Researcher: How does an antibody grip a helical surface where acidic side chains, which need polar partners, sit among greasy leucines and a few arginines? The target is a bacterial RelE/ParE family toxin from a type II toxin-antitoxin system.

Its sequence is: MSYNVIVSELARLDIEDAIEWYSAKQKGLGQKFLYTVKDCLKLLVINPLAYSKVYKEIRRVLTKKFSYALFYKIDRQEKLVTVYTVLHTSRNPELIGKRYNRFTE

The starting antibody Fv is: VH: QVQLVQSGAELKKPGSSVKVSCKASGYSLDINSVNWVKQAPGQGLEWIGRISAALRYTHYNQDFKDKATLTVDKSTNTAYMELSSLRSEDTAVYYCARNQNHALGDWGQGTLVTVSS VL: DIQMTQSPSTLSASVGDRVTITCKASENIGDYASWYQQKPGKAPKLLIYGASTLHTGVPSRFSGSGSGTDFTLTISSLQPDDFATYYCGQVTDDGLTFGQGTKVEVK

Folding the sequences together gives this model.
């Protein structure tokens, strides 16, 4: 039984900002980043429990070849995964908690 | 250089519809979203919605859900906003704008839609 | 639905004045606040994003501060080009909302 995966508005804007940044670095690189994010979303549809918790109920899945991670929460009763932010892995860990608290409140 | 160029002013009768275009250059609507903003005469800014072709979503301000329809034509790199069942309160300048750093960084020049009874 | 409340609604000032405009969010929006300038007949222009980061090409006399619910735009020394209407804005999962605007006009 697969999960429904929702990408929050803020996470969508995180993805857009990253795509723009990579597109400025090299033609086509932003599109490759987007495909990598979509691959992660497909993995979350299949088995979101495969990836570790990193703060409270927040789990993290890493993109391949790009230093970004998708941060998400699972609602097992509703079979729902919500990706609430997408951040470069060098970002301050406190931002993960700050964005989680806004998302859950 | 990013530019958003909108279609020209429209004079419409109540009950009709209008389709405003926003042609993007310097970036692709395949990977960045377009926002639409209303400004009635002498009034502030009101967000209508956002459309992302790349992420396959449209988010409407609830106040505009039954008024506005947002689409993108990828082949012409042009976004569209259609307003239906026009009324005098729909008279406004309408802007398209692109997301940049969780804000609206680049704006079209605006399109005046006038609805006269 | 998140409301952004600006004050003052109108501000009279002279060239050289320090101008402060405030914006209060109805909920904690972190640092997802932005500031825009608009002159009559023109599109808004982004000044500040992320509460405090100057957008490219914006003069350094503009600055922004705040987080959570209270945000401030400051013009350190008002110039003739700065007489305009200013809007704060926010983005959250509820979408975008703008403050009602602050008109900065000649004293």
């Amino acid at each position: 039984m697969s999960y429904n995966v929702i990408v929050s508005e803020l996470a969508r804007l995180d993805i857009e900002d990253a795509i723009e940044w990579y597109s400025a670095k090299q033609k086509g690189l932003g599109q490759k980043f987007l495909y990598t994010v979509k691959d992660c979303l497909k993995l979350l549809v299949i088995n979101p429990l495969a990836y570790s918790k990193v703060y409270k109920e927040i789990r993290r899945v890493l993109t391949k070849k790009f230093s970004y991670a998708l941060f998400y929460k699972i609602d097992r009763q509703e079979k729902l995964v919500t990706v609430y932010t997408v951040l470069h892995t060098s970002r301050n860990p406190e931002l993960i908690g700050k964005r989680y608290n806004r998302f859950t409140e | 250089q990013v530019q958003l160029v909108q279609s020209g002013a429209e004079l419409k009768k109540p009950g009709s519809s209008v389709k405003v275009s926003c042609k993007a250059s310097g970036y692709s609507l395949d990977i960045n979203s377009v926002n639409w903003v209303k400004q009635a005469p002498g009034q502030g800014l009101e967000w209508i919605g956002r459309i992302s072709a790349a992420l396959r979503y449209t988010h409407y301000n609830q106040d505009f859900k039954d008024k506005a329809t947002l689409t993108v034509d990828k082949s012409t790199n042009t976004a569209y906003m259609e307003l239906s069942s026009l009324r005098s309160e729909d008279t406004a300048v309408y802007y398209c704008a692109r997301n940049q750093n969780h804000a609206l960084g680049d704006w079209g020049q605006g399109t005046l839609v006038t609805v006269s009874s | 639905d998140i409301q952004m409340t600006q004050s003052p609604s109108t501000l009279s000032a002279s060239v050289g004045d320090r101008v402060t405009i405030t914006c209060k969010a109805s909920e904690n929006i972190g640092d997802y606040a932005s500031w825009y300038q608009q002159k009559p007949g023109k599109a808004p222009k982004l000044l500040i994003y992320g509460a405090s980061t100057l957008h490219t090409g914006v003069p350094s006399r503009f600055s922004g501060s705040g987080s959570g619910t209270d945000f401030t735009l400051t013009i350190s020394s008002l110039q003739p080009d700065d007489f305009a209407t200013y809007y704060c804005g926010q983005v959250t999962d509820d979408g975008l909302t703008f403050g009602q605007g602050t008109k900065v006009e000649v004293k």

Modeller: The structures and binding effects here, however plausible, are computed rather than measured. Numbering is sequential along each chain, and residues without a heavy-chain or light-chain label are the target's. Each step modifies the incumbent, the best design so far.

Researcher: Heavy-chain S33 hydrogen-bonds to E16, while heavy-chain R50 salt-bridges E9 and touches L13. Are S33Y and R50Y together favourable for binding?

Modeller: Unfavourable, by prediction. The tyrosines bond to D17 and E9 respectively, but the salt bridge goes and heavy-chain N99 loses its contacts, which may outweigh the gains.

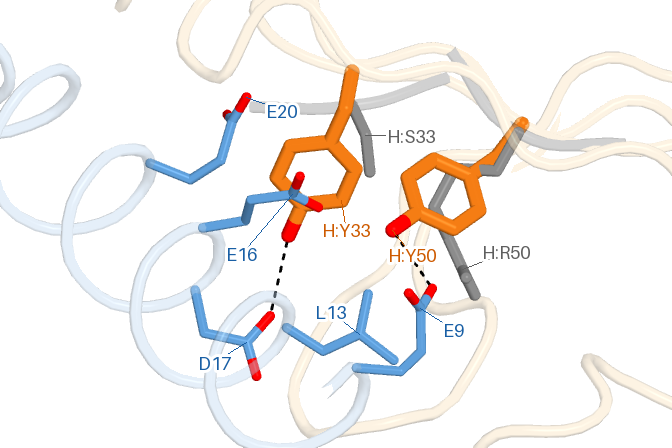
Heavy-chain S33Y and R50Y near E9, L13, E16, D17 and E20, old binder overlaid on the new pose, with old side chains gray, new ones orange and target residues blue. These views use one predicted model apiece and draw its polar contacts as dashes; the discussion ignores those that don't recur across predictions.

Researcher: Light-chain D93 bonds to the backbone of E9 and L10. Does light-chain D93E with heavy-chain S33I make a better or worse binder?

Modeller: A worse one, as modelled. Glutamate keeps those bonds and reaches S8, but isoleucine cannot replace serine's hydroxyl at E16, and heavy-chain N99 again disengages. Those polar losses probably dominate.

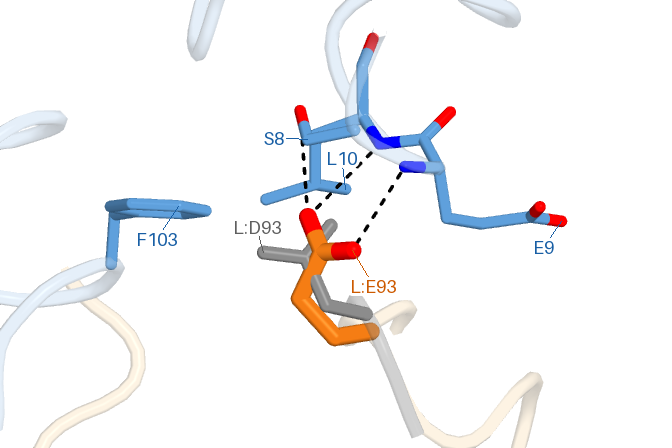
Light-chain D93E beside S8, E9, L10 and F103.

Researcher: Heavy-chain Y57 rests on R12, heavy-chain N99 bonds to E16 and D17, and light-chain T92 touches R102. Could heavy-chain Y57R and N99R with light-chain T92V and D93S weaken the interaction?

Modeller: Yes, the predicted weakening is large. The arginines form salt bridges with E9, E16 and D17, but one approaches positive R12, and serine loses the backbone bonds. Matching charges apparently cannot compensate.

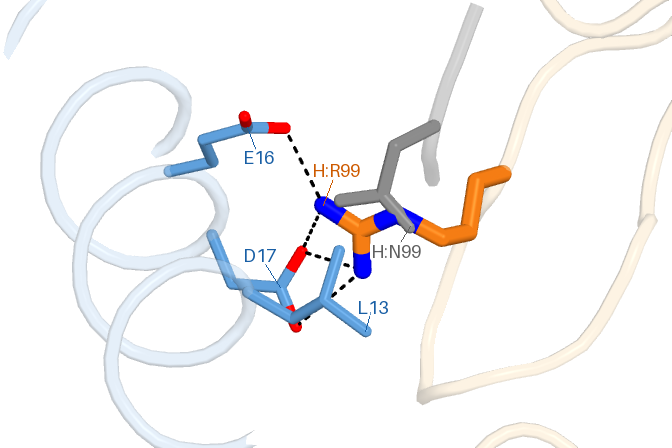
Heavy-chain N99R beside L13, E16 and D17.

Researcher: Are heavy-chain S33G and N99Y, replacing both hydrogen-bond partners of E16, favourable or unfavourable?

Modeller: Strongly unfavourable in the predictions. Tyrosine bonds to D17 and the L13 backbone, but glycine hardly reaches E16. Leaving that carboxylate unpaired is probably costly.

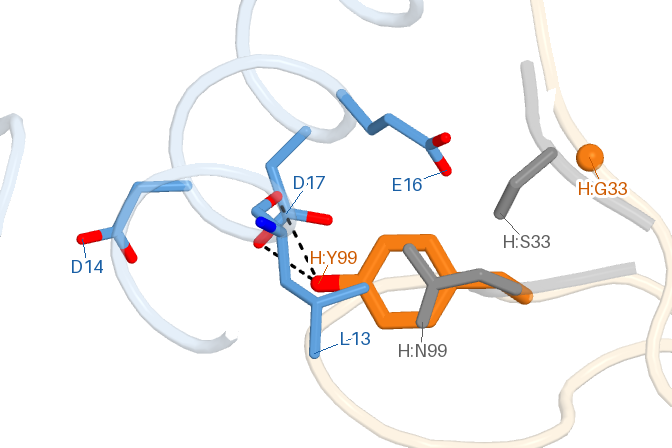
Heavy-chain S33G and N99Y near L13, D14, E16 and D17.

Researcher: Heavy-chain Y57H changes the ring on R12, and heavy-chain N99V the amide at E16 and D17. Better or worse?

Modeller: A worse binder is expected. Histidine still meets R12, while valine lies against L13 and E16 without hydrogen-bonding, plausibly a poor trade beside acids.

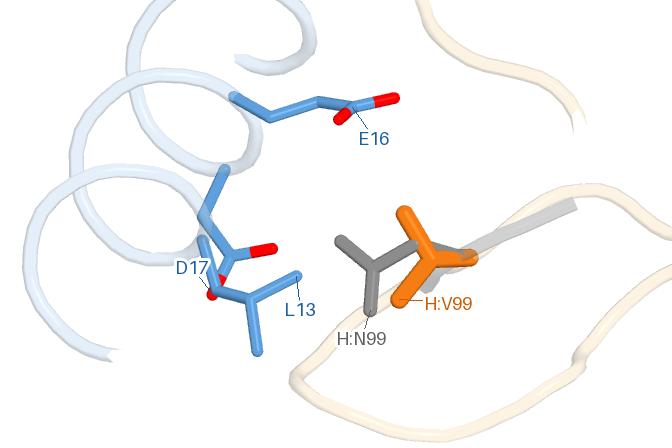
Heavy-chain N99V near L13, E16 and D17.

Researcher: Heavy-chain R98 salt-bridges E20. Could heavy-chain R98A, with S33H opposite E16, weaken binding?

Modeller: Yes, severely, by prediction. No reliable bound arrangement emerges, so blaming lost partners for the acids is only inference.

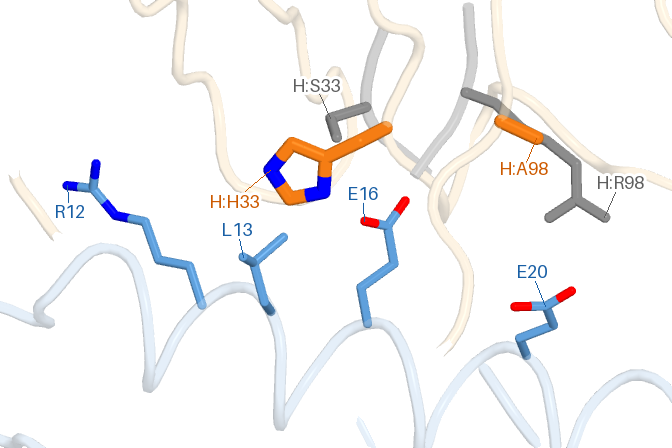
Heavy-chain S33H and R98A with R12, L13, E16 and E20.

Researcher: Heavy-chain H102 touches L13 and bonds to D14 and the L10 backbone. Light-chain Y32 touches L10 and R102 and bonds to R99. Are H102F and Y32F favourable?

Modeller: Favourable, as computed, and both enter the incumbent. The rings keep their packing without those hydrogen bonds, and heavy-chain Q100 gains a bond to E20. The leucine patch may prefer nonpolar rings, though neither mutation is tested alone.

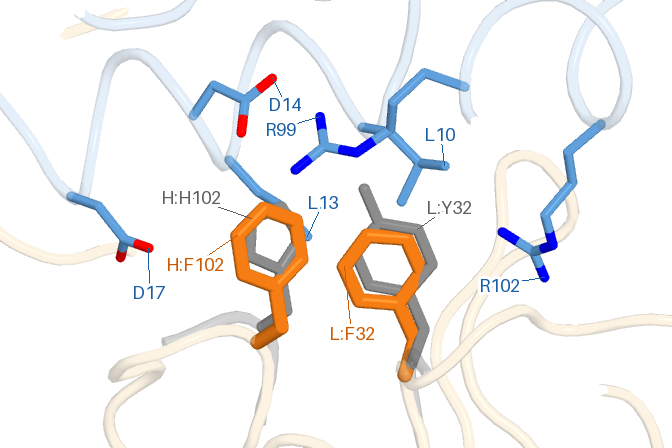
Heavy-chain H102F and light-chain Y32F among L10, L13, D14, R99 and R102.

Researcher: Heavy-chain N101 now only grazes D17, as light-chain I29 does R102. Do N101K and I29V make a better or worse binder?

Modeller: A better one is predicted, and both carry forward. Lysine bonds to D17 through its backbone, while valine remains peripheral. Positive charge may suit this acidic stretch, but the contacts explain little.

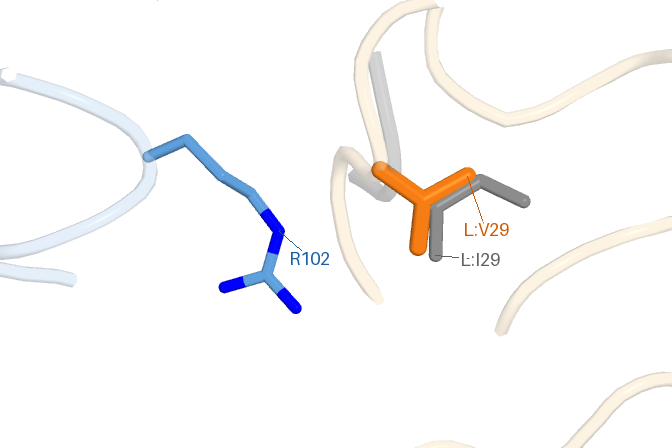
Light-chain I29V beside R102.

Researcher: Heavy-chain A54 skims I19 and L34, light-chain F32 touches L10 and R99, and light-chain V91 meets L13. Could heavy-chain A54L and Y57D with light-chain F32W and V91F weaken the interaction?

Modeller: Yes, greatly, as modelled. Leucine settles against I19 and L34, aspartate pairs with R12, and tryptophan reaches R102. Those gains don't explain the result; perhaps added bulk disturbs the fit, since some packing elsewhere disappears.

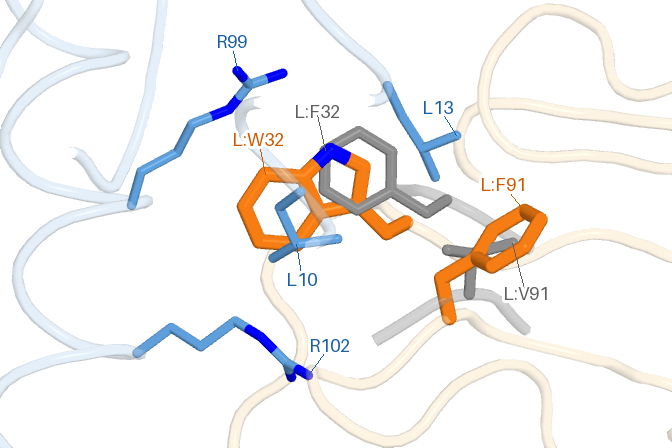
Light-chain F32W and V91F near L10, L13, R99 and R102.

Researcher: Heavy-chain R50Y and N99Y replace partners of E9 and E16. Light-chain N28E and T92V accompany them, at residues meeting R102 by a backbone bond and by packing. Favourable or unfavourable?

Modeller: Very unfavourable, the predictions suggest. The complex has no dependable geometry, so the cause stays uncertain.

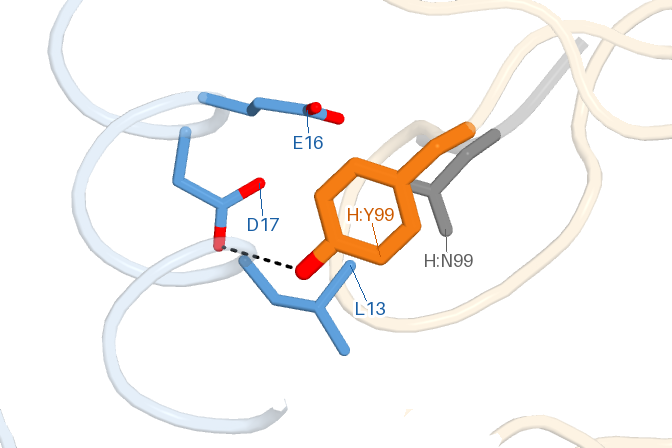
Heavy-chain N99Y with L13, E16 and D17.

Researcher: Heavy-chain R50H, R98K and N99Y change partners of E9, E20 and E16, and light-chain D93Y changes the residue holding the E9 and L10 backbone. Better or worse?

Modeller: Far worse, by prediction, with no trustworthy placement. Changing several polar anchors together may be too disruptive.

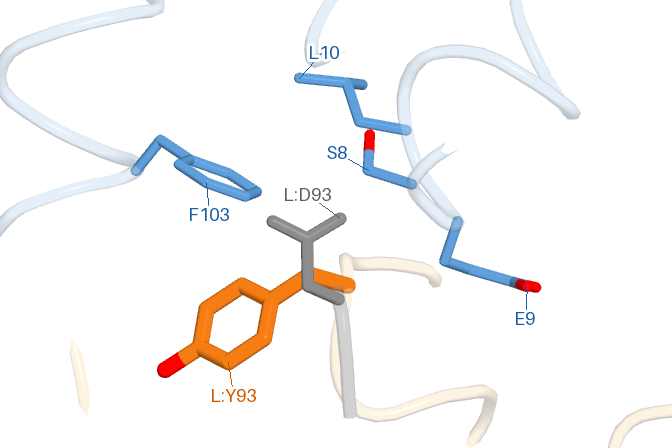
Light-chain D93Y with S8, E9, L10 and F103.

Researcher: Heavy-chain N32 now bonds to E20. Could heavy-chain N32I, with Y57K at the ring against R12, weaken binding?

Modeller: Yes, a large loss is expected. Isoleucine makes no lasting contact, lysine sits near R12, and heavy-chain N99 loses its E16 bond. Repulsion and missing hydrogen bonds may both contribute.

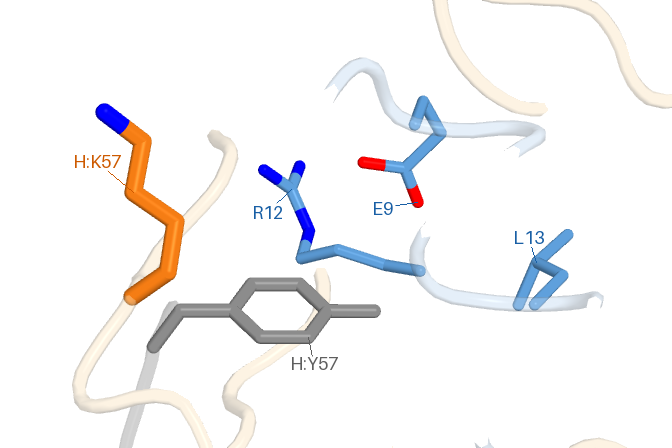
Heavy-chain Y57K near E9, R12 and L13.

Researcher: Heavy-chain L55 nestles against R12, I15 and L34. Is heavy-chain L55Q favourable alongside S33A, which removes the hydroxyl bonded to E16?

Modeller: The pair is predicted to be strongly unfavourable. Alanine keeps only the backbone bond to E16, and glutamine trades hydrophobic packing for a bond to the R12 backbone. Either loss could matter.

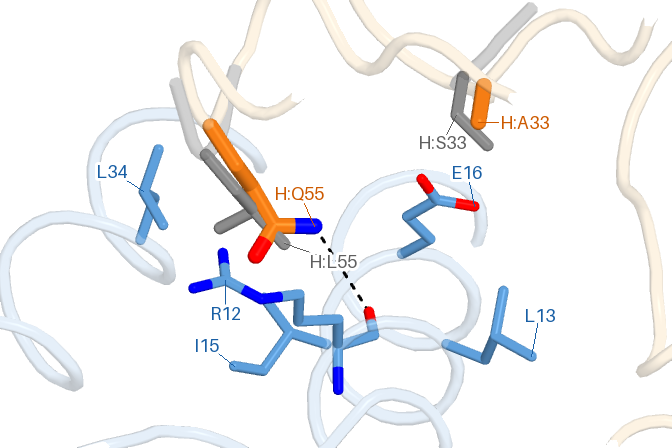
Heavy-chain L55Q and S33A among R12, L13, I15, E16 and L34.

Researcher: Heavy-chain H59 bonds to E9, and heavy-chain G105 has no stable contact. Do heavy-chain H59F and G105S, with light-chain T92S by R102 and D93E by E9 and L10, give a better or worse binder?

Modeller: A better one, as computed, and all four join the incumbent. Glutamate keeps the backbone bonds and adds one to S8. Phenylalanine lies against E9, which gains a bond from heavy-chain Y57, while the serines make little or no contact. Glutamate's reach may help, but it also appears in the losing pair with heavy-chain S33I, so credit remains shared.

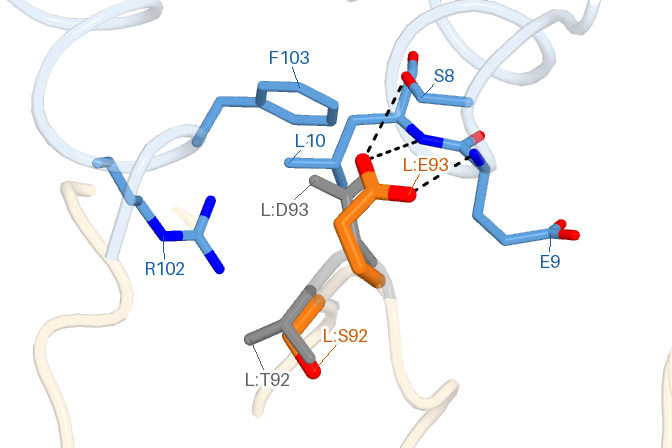
Light-chain D93E and T92S near S8, E9, L10, R102 and F103.

Researcher: Could heavy-chain N32D and L55G, replacing the amide at E20 and the leucine against R12 and L34, weaken the interaction?

Modeller: Yes, sharply, by prediction, and no convincing complex forms. Aspartate might repel E20, and glycine has no side chain to pack.

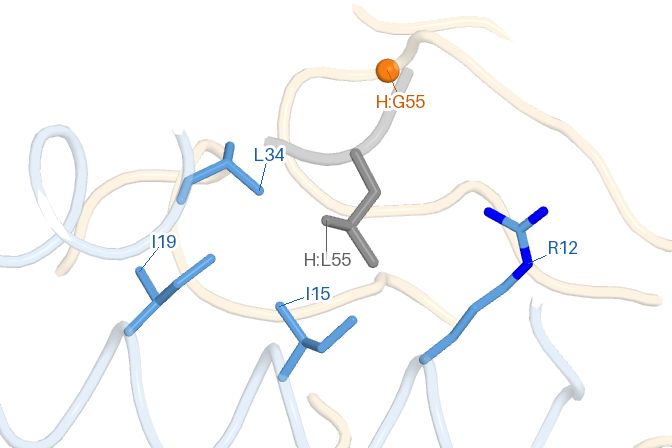
Heavy-chain L55G, overlaid on the earlier design's pose, near R12, I15, I19 and L34.

Researcher: Which design is best overall?

Modeller: The incumbent with heavy-chain H59F, N101K, H102F and G105S and light-chain I29V, Y32F, T92S and D93E. Its interface is confidently modelled, and its predicted binding is far better than the start's.

Its sequence is: VH: QVQLVQSGAELKKPGSSVKVSCKASGYSLDINSVNWVKQAPGQGLEWIGRISAALRYTFYNQDFKDKATLTVDKSTNTAYMELSSLRSEDTAVYYCARNQKFALSDWGQGTLVTVSS VL: DIQMTQSPSTLSASVGDRVTITCKASENVGDFASWYQQKPGKAPKLLIYGASTLHTGVPSRFSGSGSGTDFTLTISSLQPDDFATYYCGQVSEDGLTFGQGTKVEVK

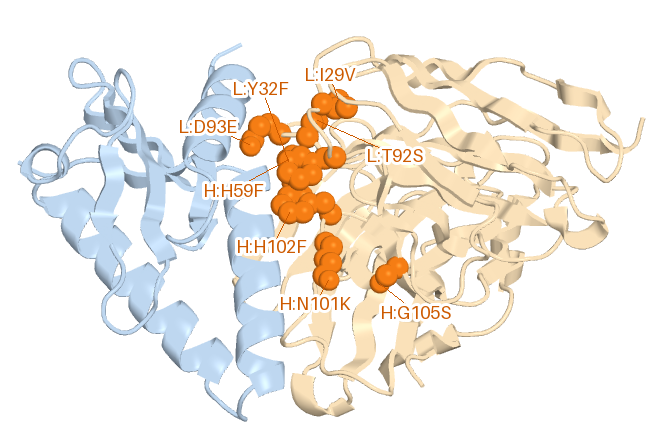
The final complex, target pale blue and binder pale orange, with mutated side chains as orange spheres.

Researcher: What does this target want from a binder?

Modeller: The predictions favour well-placed partners for its acids: heavy-chain R50 and R98 for E9 and E20, small polar heavy-chain S33 and N99 for E16, and the heavy-chain N32 amide for E20. They favour nonpolar packing from heavy-chain L55 near L34, heavy-chain F59 against E9, and heavy-chain F102 and light-chain F32 around L10. Light-chain position 93 suits a carboxylate that holds the backbone of E9 and L10.

Because the mutations come in groups, individual preferences are inferences. Still, the predictions argue against positive charge beside R12, enlarging several packing residues at once, removing the leucine at L34, and giving E16 bulky or nonpolar neighbours in place of its hydrogen-bond donors.